Recognizing a helix and a charged loop on rabbit 15 kDa protein A

The site on rabbit 15 kDa protein A poses a problem of mixed chemistry. A helix and nearby strands display hydrophobic side chains among amides and carboxylates, while a loop sets a leucine, an aspartate and an arginine in a row. A binder, here an antibody Fv, must cover the greasy groups while replacing the water it strips from the polar ones.

Target: IPRRRLRYEEVVAQALQFYNEGQQGQPLFRLLEATPPPSLNSKSRIPLNFRIKETVCIFTLDRQPGNCAFREGGEERICRGAFVRRRWVRALTLRCDRDQRRQPEFPRVTRPAGPTA

Starting Fv: VH: EVQLLESGGGLVQPGGSLRLSCAASGFISSNLPMSWVRQAPGKGLEWVSSITGILGFTYYADSVKGRFTISRDNSKNTLYLQMNSLRAEDTAVYYCARAVDENDKKNKNAMVWGQGTTVTVSS VL: QAVLTQPASLSASPGASASLTCTLRSGINVGRFTIYWYQQKPGSPPQYLLRYFSDSDKQQGSGVPSRFSGSKDASANAGILLISGLQSEDEADYYCMIYHNREFVFGGGTKLTVL

Backbone model:
Amino acid sequence: IPRRRLRYEEVVAQALQFYNEGQQGQPLFRLLEATPPPSLNSKSRIPLNFRIKETVCIFTLDRQPGNCAFREGGEERICRGAFVRRRWVRALTLRCDRDQRRQPEFPRVTRPAGPTA
Amino acid sequence: EVQLLESGGGLVQPGGSLRLSCAASGFISSNLPMSWVRQAPGKGLEWVSSITGILGFTYYADSVKGRFTISRDNSKNTLYLQMNSLRAEDTAVYYCARAVDENDKKNKNAMVWGQGTTVTVSS
Amino acid sequence: QAVLTQPASLSASPGASASLTCTLRSGINVGRFTIYWYQQKPGSPPQYLLRYFSDSDKQQGSGVPSRFSGSKDASANAGILLISGLQSEDEADYYCMIYHNREFVFGGGTKLTVL
């Protein structure tokens, strides 16, 4: 029987770190807002819903995203997924898509990059 | 100042097991990865394994997958490496290494290393 | 097919400069990675020197003299550790490292001899 309960904020921070680690050479993203699930009944599966925004920094091992200023006009993304922790299995699924509600005032020339799985 | 102290090394026969420990003193951040890196006699550095954050995602070099298990006890500020089915090529000094938060006022280091513990696998 | 390649040895005179290279494998672009550098003296653990991504994103390790600096040579696909004003205490093994595919990848190391 599991005795330890993960706080949602901790799970989101680790999910964001996992996302940024996959963005080598691209801007580091920083948390804007995390939306906890409406009901918390399971310790083994935690649904994820949070928003992130592009910063002026690049990923490094020691970097703390909170020290990085948001880029003016930077891209915002909505992240959805889940963290699963069972006896012998840990898994994270995460998809972050460009936030269409917050598009830049002028259209970009390039195609939006999709998140990787 | 952060200090890391490894222990648990020794002489063991092929096929044997050892458990390494790395005690951390001073500042600890549960969000940053902790790692094992080894160095065979006269050879270079080889990353062995890492564990990240509170979620405990673990990563292993191909050379140790299935034989070694990294774990972390945040309540004791201690990192472990369980080594099973040991082979002669596992003979090395094993270093504990920890990423350091850039907000640490005393340590502008990407990584802090312990002094190492020696594992010898000899038939 | 090593991910990072370093020359095995390098010699230079006191007061001169040494340029230590860390070449990334074809298909892995140095421009996308922060290059970490470590110094190791005999009988001691490695010690962090510095990291370099670009002139605007770099860090000198605590207590590391300013005569150590990092750069990149994009045409050679390599990170570079420059040591100017060489001193006898700079004789050591030097390793580069990148964080790639969630793994720490080290070069084979360069033994620097100061003659």

The prefixes H: and L: mark the binder's heavy and light chains, target residues have no prefix, and numbering is sequential along each chain. All structures and binding effects here are computed, and none has been tested experimentally.

The first mutant combines H:F57K and L:R51S. H:F57 rests on F83 and L92, while L:R51 lies against T60 and forms a salt bridge with D62, close to the like-charged R63. The predicted verdict is greatly reduced binding, so the starting Fv remains the running best. No reliable binding orientation emerges. Placing a charge on a hydrophobic patch or removing an ion pair could each be responsible.

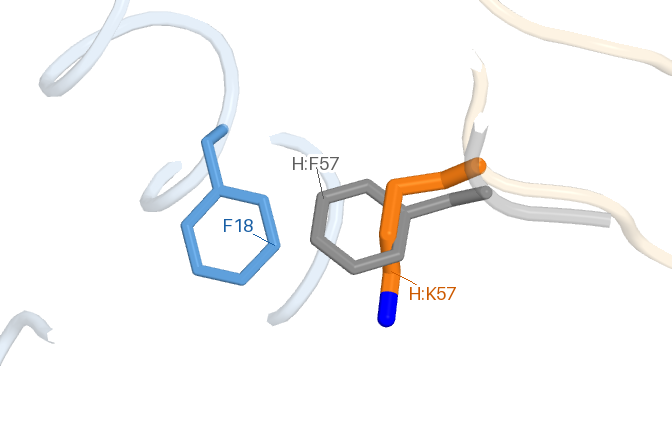
H:F57K near F18, with the old binder laid onto the new pose, the old side chain gray, the new one orange and the target blue. These views use one predicted model apiece and draw its polar contacts as dashes; a bond that most other predictions lack is treated as absent in the text.

The next mutant pairs H:N31Q with L:R102Y. H:N31 grazes Q14 and Q17, and L:R102 covers F18 and hydrogen-bonds to its backbone. Given these swaps, the model expects essentially unaltered binding, and neither is kept. The glutamine finds no steady partner. The tyrosine preserves the hold on F18 and reaches E21 and G22, apparently an even trade.

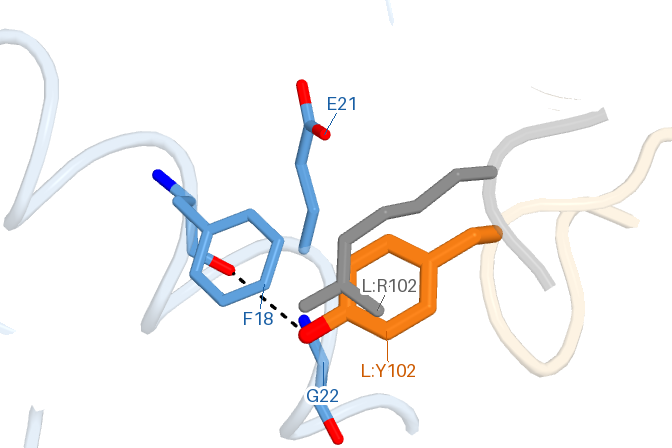
L:R102Y beside F18, E21 and G22.

H:N103D and L:F33Y alter a hydrogen-bond partner of N67 and a ring lying on Q24. For this mutant, predicted binding persists about unchanged, and the running best stands. Both new residues keep those roles, which suggests that the added charge and hydroxyl matter little.

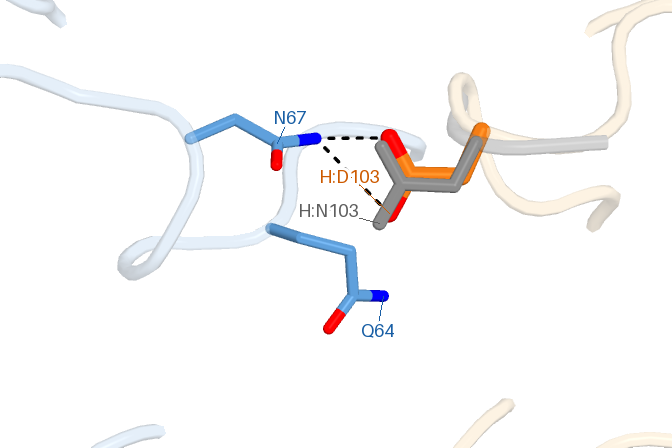
H:N103D beside Q64 and N67.

L:D57Y replaces a salt-bridge partner of R63, and L:F104I a ring touching L61. The computed verdict is reduced binding, and the pair is dropped. The tyrosine hydrogen-bonds to T60 and D62 and leans on R63, but the isoleucine loses L61. The new bonds seem not to repay the loss of the ion pair, the hydrophobic cover, or both.

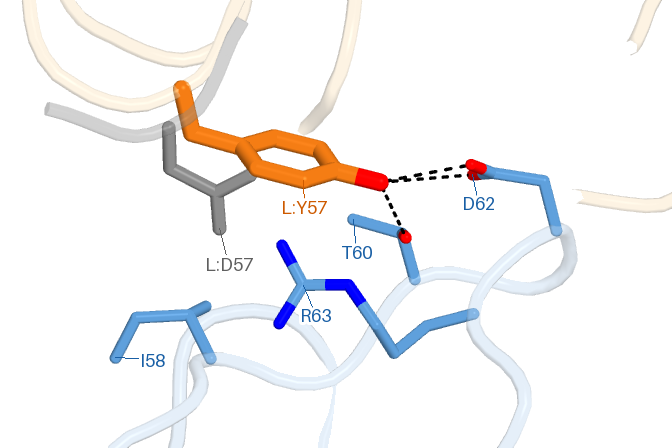
L:D57Y among I58, T60, D62 and R63.

H:L55H comes with L:Y36W. H:L55 nestles against V11, Q14 and F83, while L:Y36 touches L61 and hydrogen-bonds to its backbone. Given this pair, the model expects sharply diminished binding, and neither swap is kept. The Fv cannot be placed with confidence. Histidine may be too polar for the leucine's niche, or tryptophan too bulky beside L61.

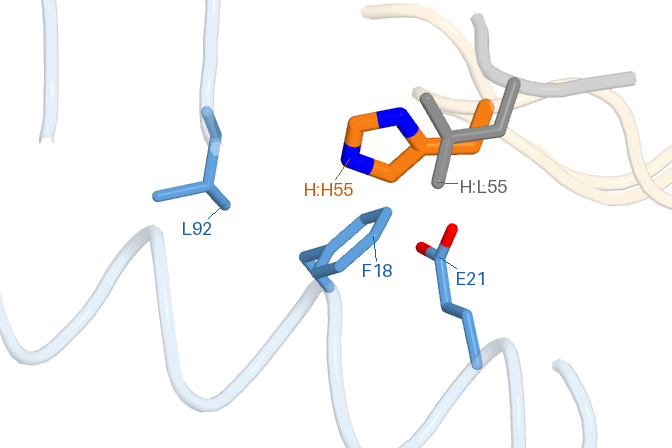
H:L55H near F18, E21 and L92, with the old binder laid onto the new pose.

H:N31F and L:R102L revisit the asparagine skimming Q14 and Q17 and the arginine on F18. For this mutant, modelled binding stays much the same, as does the running best. The phenylalanine meets A13 and Q14, and the leucine covers F18 without the backbone bond. Arginine thus appears replaceable here, although gains and losses could be cancelling.

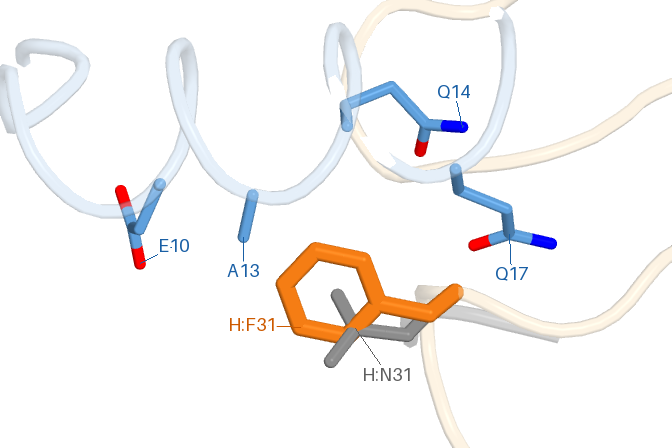
H:N31F beside E10, A13, Q14 and Q17.

L:R32K and L:T34V change a residue bonded backbone to backbone with G25 and another that brushes F59 and T60. The predicted verdict is improved binding, and this mutant becomes the running best. The lysine keeps the bond and also rests against G25, while the valine only skims I58, F59 and T60. These small differences do not clearly explain the gain.

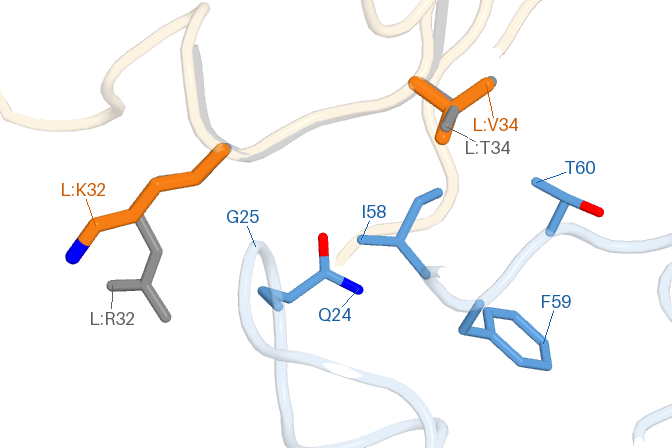
L:R32K and L:T34V with Q24, G25, I58, F59 and T60.

H:E102Y is paired with L:M97R. H:E102 forms a salt bridge with R63 and hydrogen-bonds to N67 and the backbones of D62 and Q64; L:M97 just reaches L61. Given these swaps, the model expects greatly diminished binding, and both are discarded. The Fv shifts, and the tyrosine keeps the D62 backbone bond but loses the other polar links. The arginine has no steady target partner, so a stranded charge may add to the cost.

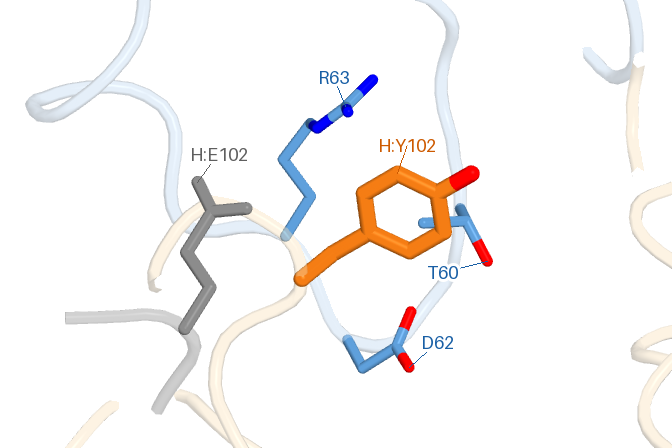
H:E102Y near T60, D62 and R63, with the old binder laid onto the new pose.

H:I54Y and L:K32L replace an isoleucine touching L6 and E10 and the lysine on G25. For this mutant, predicted binding holds level, and neither swap is adopted. The tyrosine lies along E10, A13 and Q14. The leucine retains the G25 bond, as befits an interaction made by the main chain.

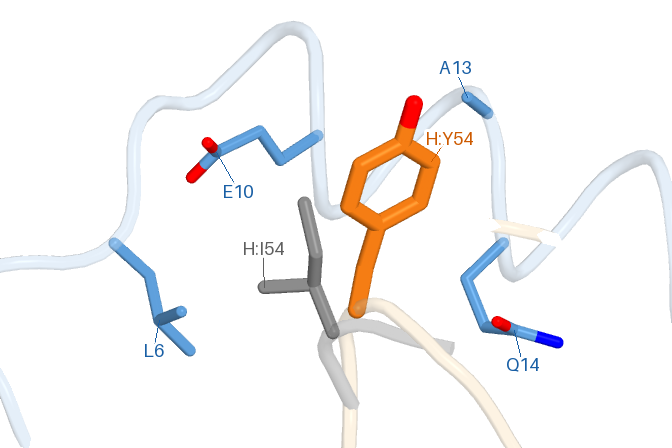
H:I54Y beside L6, E10, A13 and Q14.

H:N103D returns, now with L:D57H. H:N103 bonds to N67, while L:D57 touches I58 and pairs with R63. The computed verdict is roughly unchanged binding, so the running best stands. The new aspartate keeps N67, and the histidine meets C57, I58 and the backbone of V56. The L:D57 salt bridge therefore seems dispensable when suitable contacts replace it.

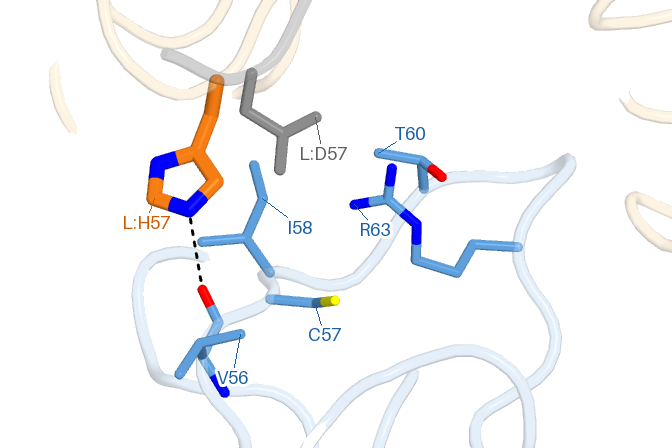
L:D57H among V56, C57, I58, T60 and R63.

L:Y99F and L:R102F both alter partners of E21. The tyrosine hydrogen-bonds to it while touching F59 and L61, and the arginine now forms a salt bridge with it beside F18. Given these swaps, the model expects little change in binding, and neither is kept. Both phenylalanines preserve the packing without the polar links to E21, suggesting that surface coverage matters more here.

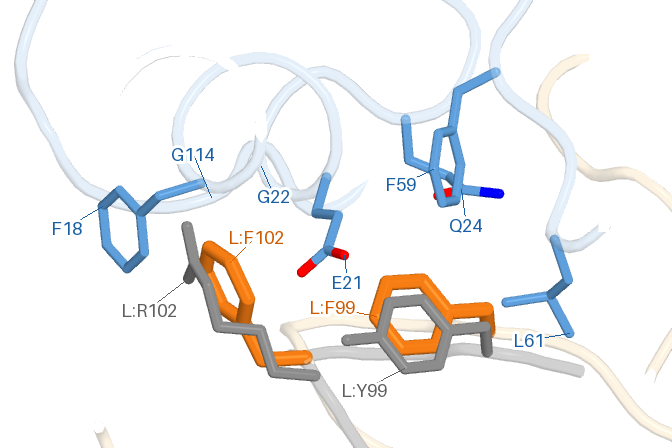
L:Y99F and L:R102F with F18, E21, G22, Q24, F59, L61 and G114.

H:T52N accompanies L:V34T, which restores the original threonine. H:T52 only grazes Q14, and L:V34 skims I58, F59 and T60. For this mutant, predicted binding improves, making it the running best. The asparagine hydrogen-bonds to E21 and, through its backbone, to Q14, while the threonine settles against T60. The longer amide plausibly reaches a carboxylate that H:T52 could not, although neither swap is tested alone.

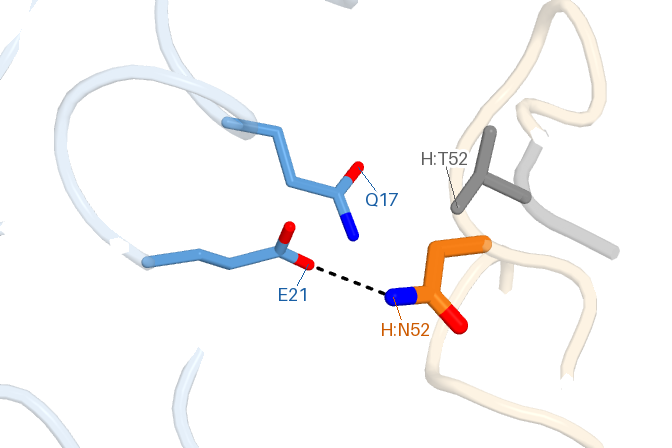
H:T52N beside Q17 and E21.

H:N31T and H:M34T change a residue in faint contact with Q17 and one with no steady target contact. The predicted verdict is slightly improved binding, and both swaps join the running best. H:T31 hydrogen-bonds to Q64 and, through its backbone, to Q17, while H:L55 gains contact with I1, P2 and L6. Bridging helix and loop may help, but H:T34, still without a target partner, could act indirectly.

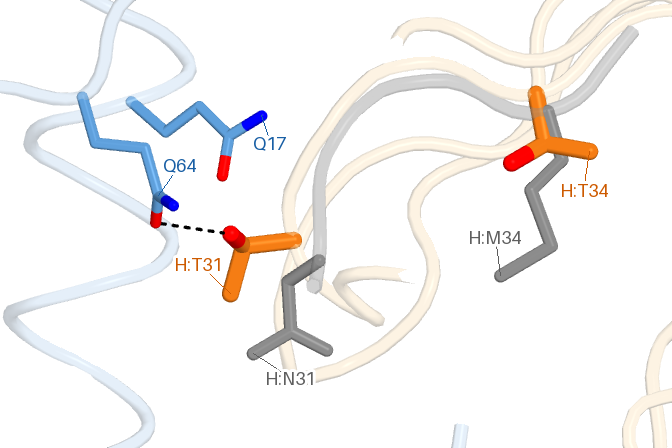
H:N31T and H:M34T with Q17 and Q64.

H:I54H and L:F33H replace side chains resting on E10 and Q24, respectively. Given the two histidines, the model expects about the same binding, and neither is retained. H:H54 adds contact with A13, and L:H33 a hydrogen bond to Q24. These gains may be offset as H:L55 lets go of I1 and P2.

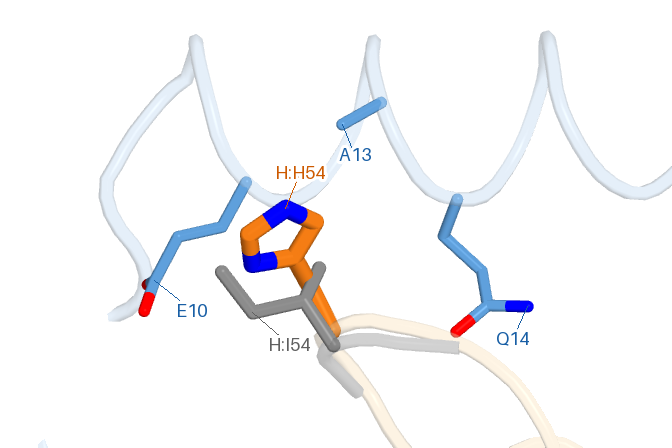
H:I54H beside E10, A13 and Q14.

H:G53H and H:D101Y replace a glycine that brushes Q14 and Q17 and an aspartate bonded to Q64 and N67. For this mutant, modelled binding remains comparable, and the running best stands. The Fv shifts, with the histidine's backbone bonding to R4 and the tyrosine lying along D62 to P65. Broader packing may compensate for the lost hydrogen bonds.

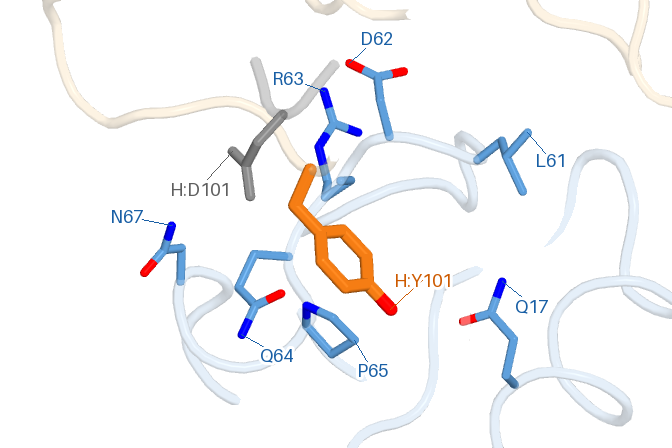
H:D101Y among Q17, L61, D62, R63, Q64, P65 and N67.

H:E102T comes with H:N103S. The glutamate pairs with R63 and bonds to the backbone of D62, close to that residue's like charge, while the asparagine now scarcely reaches N67. The computed verdict is essentially unchanged binding, and neither swap is kept. The threonine retains the backbone bond and adds a side-chain bond to D62, and the serine bonds to N67. These bonds and relief from repulsion may balance the lost salt bridge.

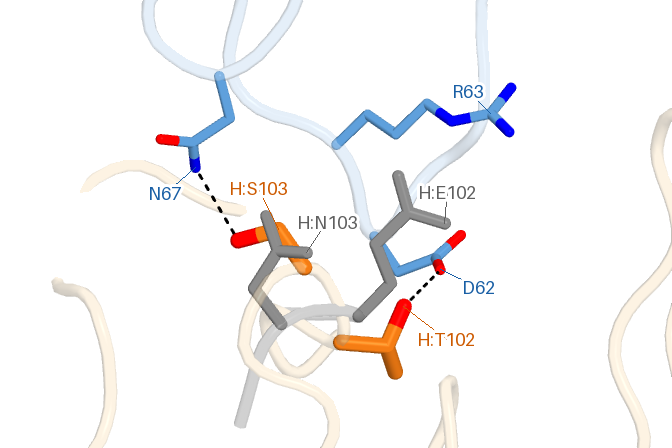
H:E102T and H:N103S with D62, R63 and N67.

The best design overall carries H:N31T, H:M34T, H:T52N and L:R32K, and is predicted to bind far better than the starting Fv.

Final Fv: VH: EVQLLESGGGLVQPGGSLRLSCAASGFISSTLPTSWVRQAPGKGLEWVSSINGILGFTYYADSVKGRFTISRDNSKNTLYLQMNSLRAEDTAVYYCARAVDENDKKNKNAMVWGQGTTVTVSS VL: QAVLTQPASLSASPGASASLTCTLRSGINVGKFTIYWYQQKPGSPPQYLLRYFSDSDKQQGSGVPSRFSGSKDASANAGILLISGLQSEDEADYYCMIYHNREFVFGGGTKLTVL

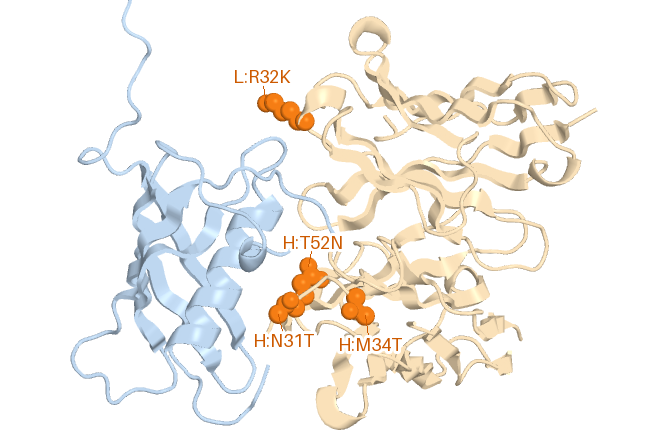
The whole final complex, with the target pale blue, the binder pale orange and the side chains that differ from the start as orange spheres.

The predictions favor a binder that keeps two hydrophobic regions covered. H:L55 and H:F57 supply nonpolar side chains for the surface around V11, F18, F83 and L92, while aromatic rings at L:Y36, L:Y99 and L:F104 surround L61. The charged loop is met by a cation, L:R51, opposite D62, and by a backbone bond from H:E102, where threonine also serves in company with H:N103S. The gains come with modest swaps around these anchors, including compact hydrogen-bonding residues at H:T31 and H:N52 and lysine at L:K32, though each arrives with a partner that may share the credit.

The predictions argue against mutants that put polar groups in place of the hydrophobic anchors, disturb the rings around L61, remove the cation facing D62, or combine a bulky replacement for H:E102 with a new charge near L61. Larger rings at H:N31, H:I54 and L:R102 are tolerated in the pairs tried, but their added contact brings no expected gain in binding.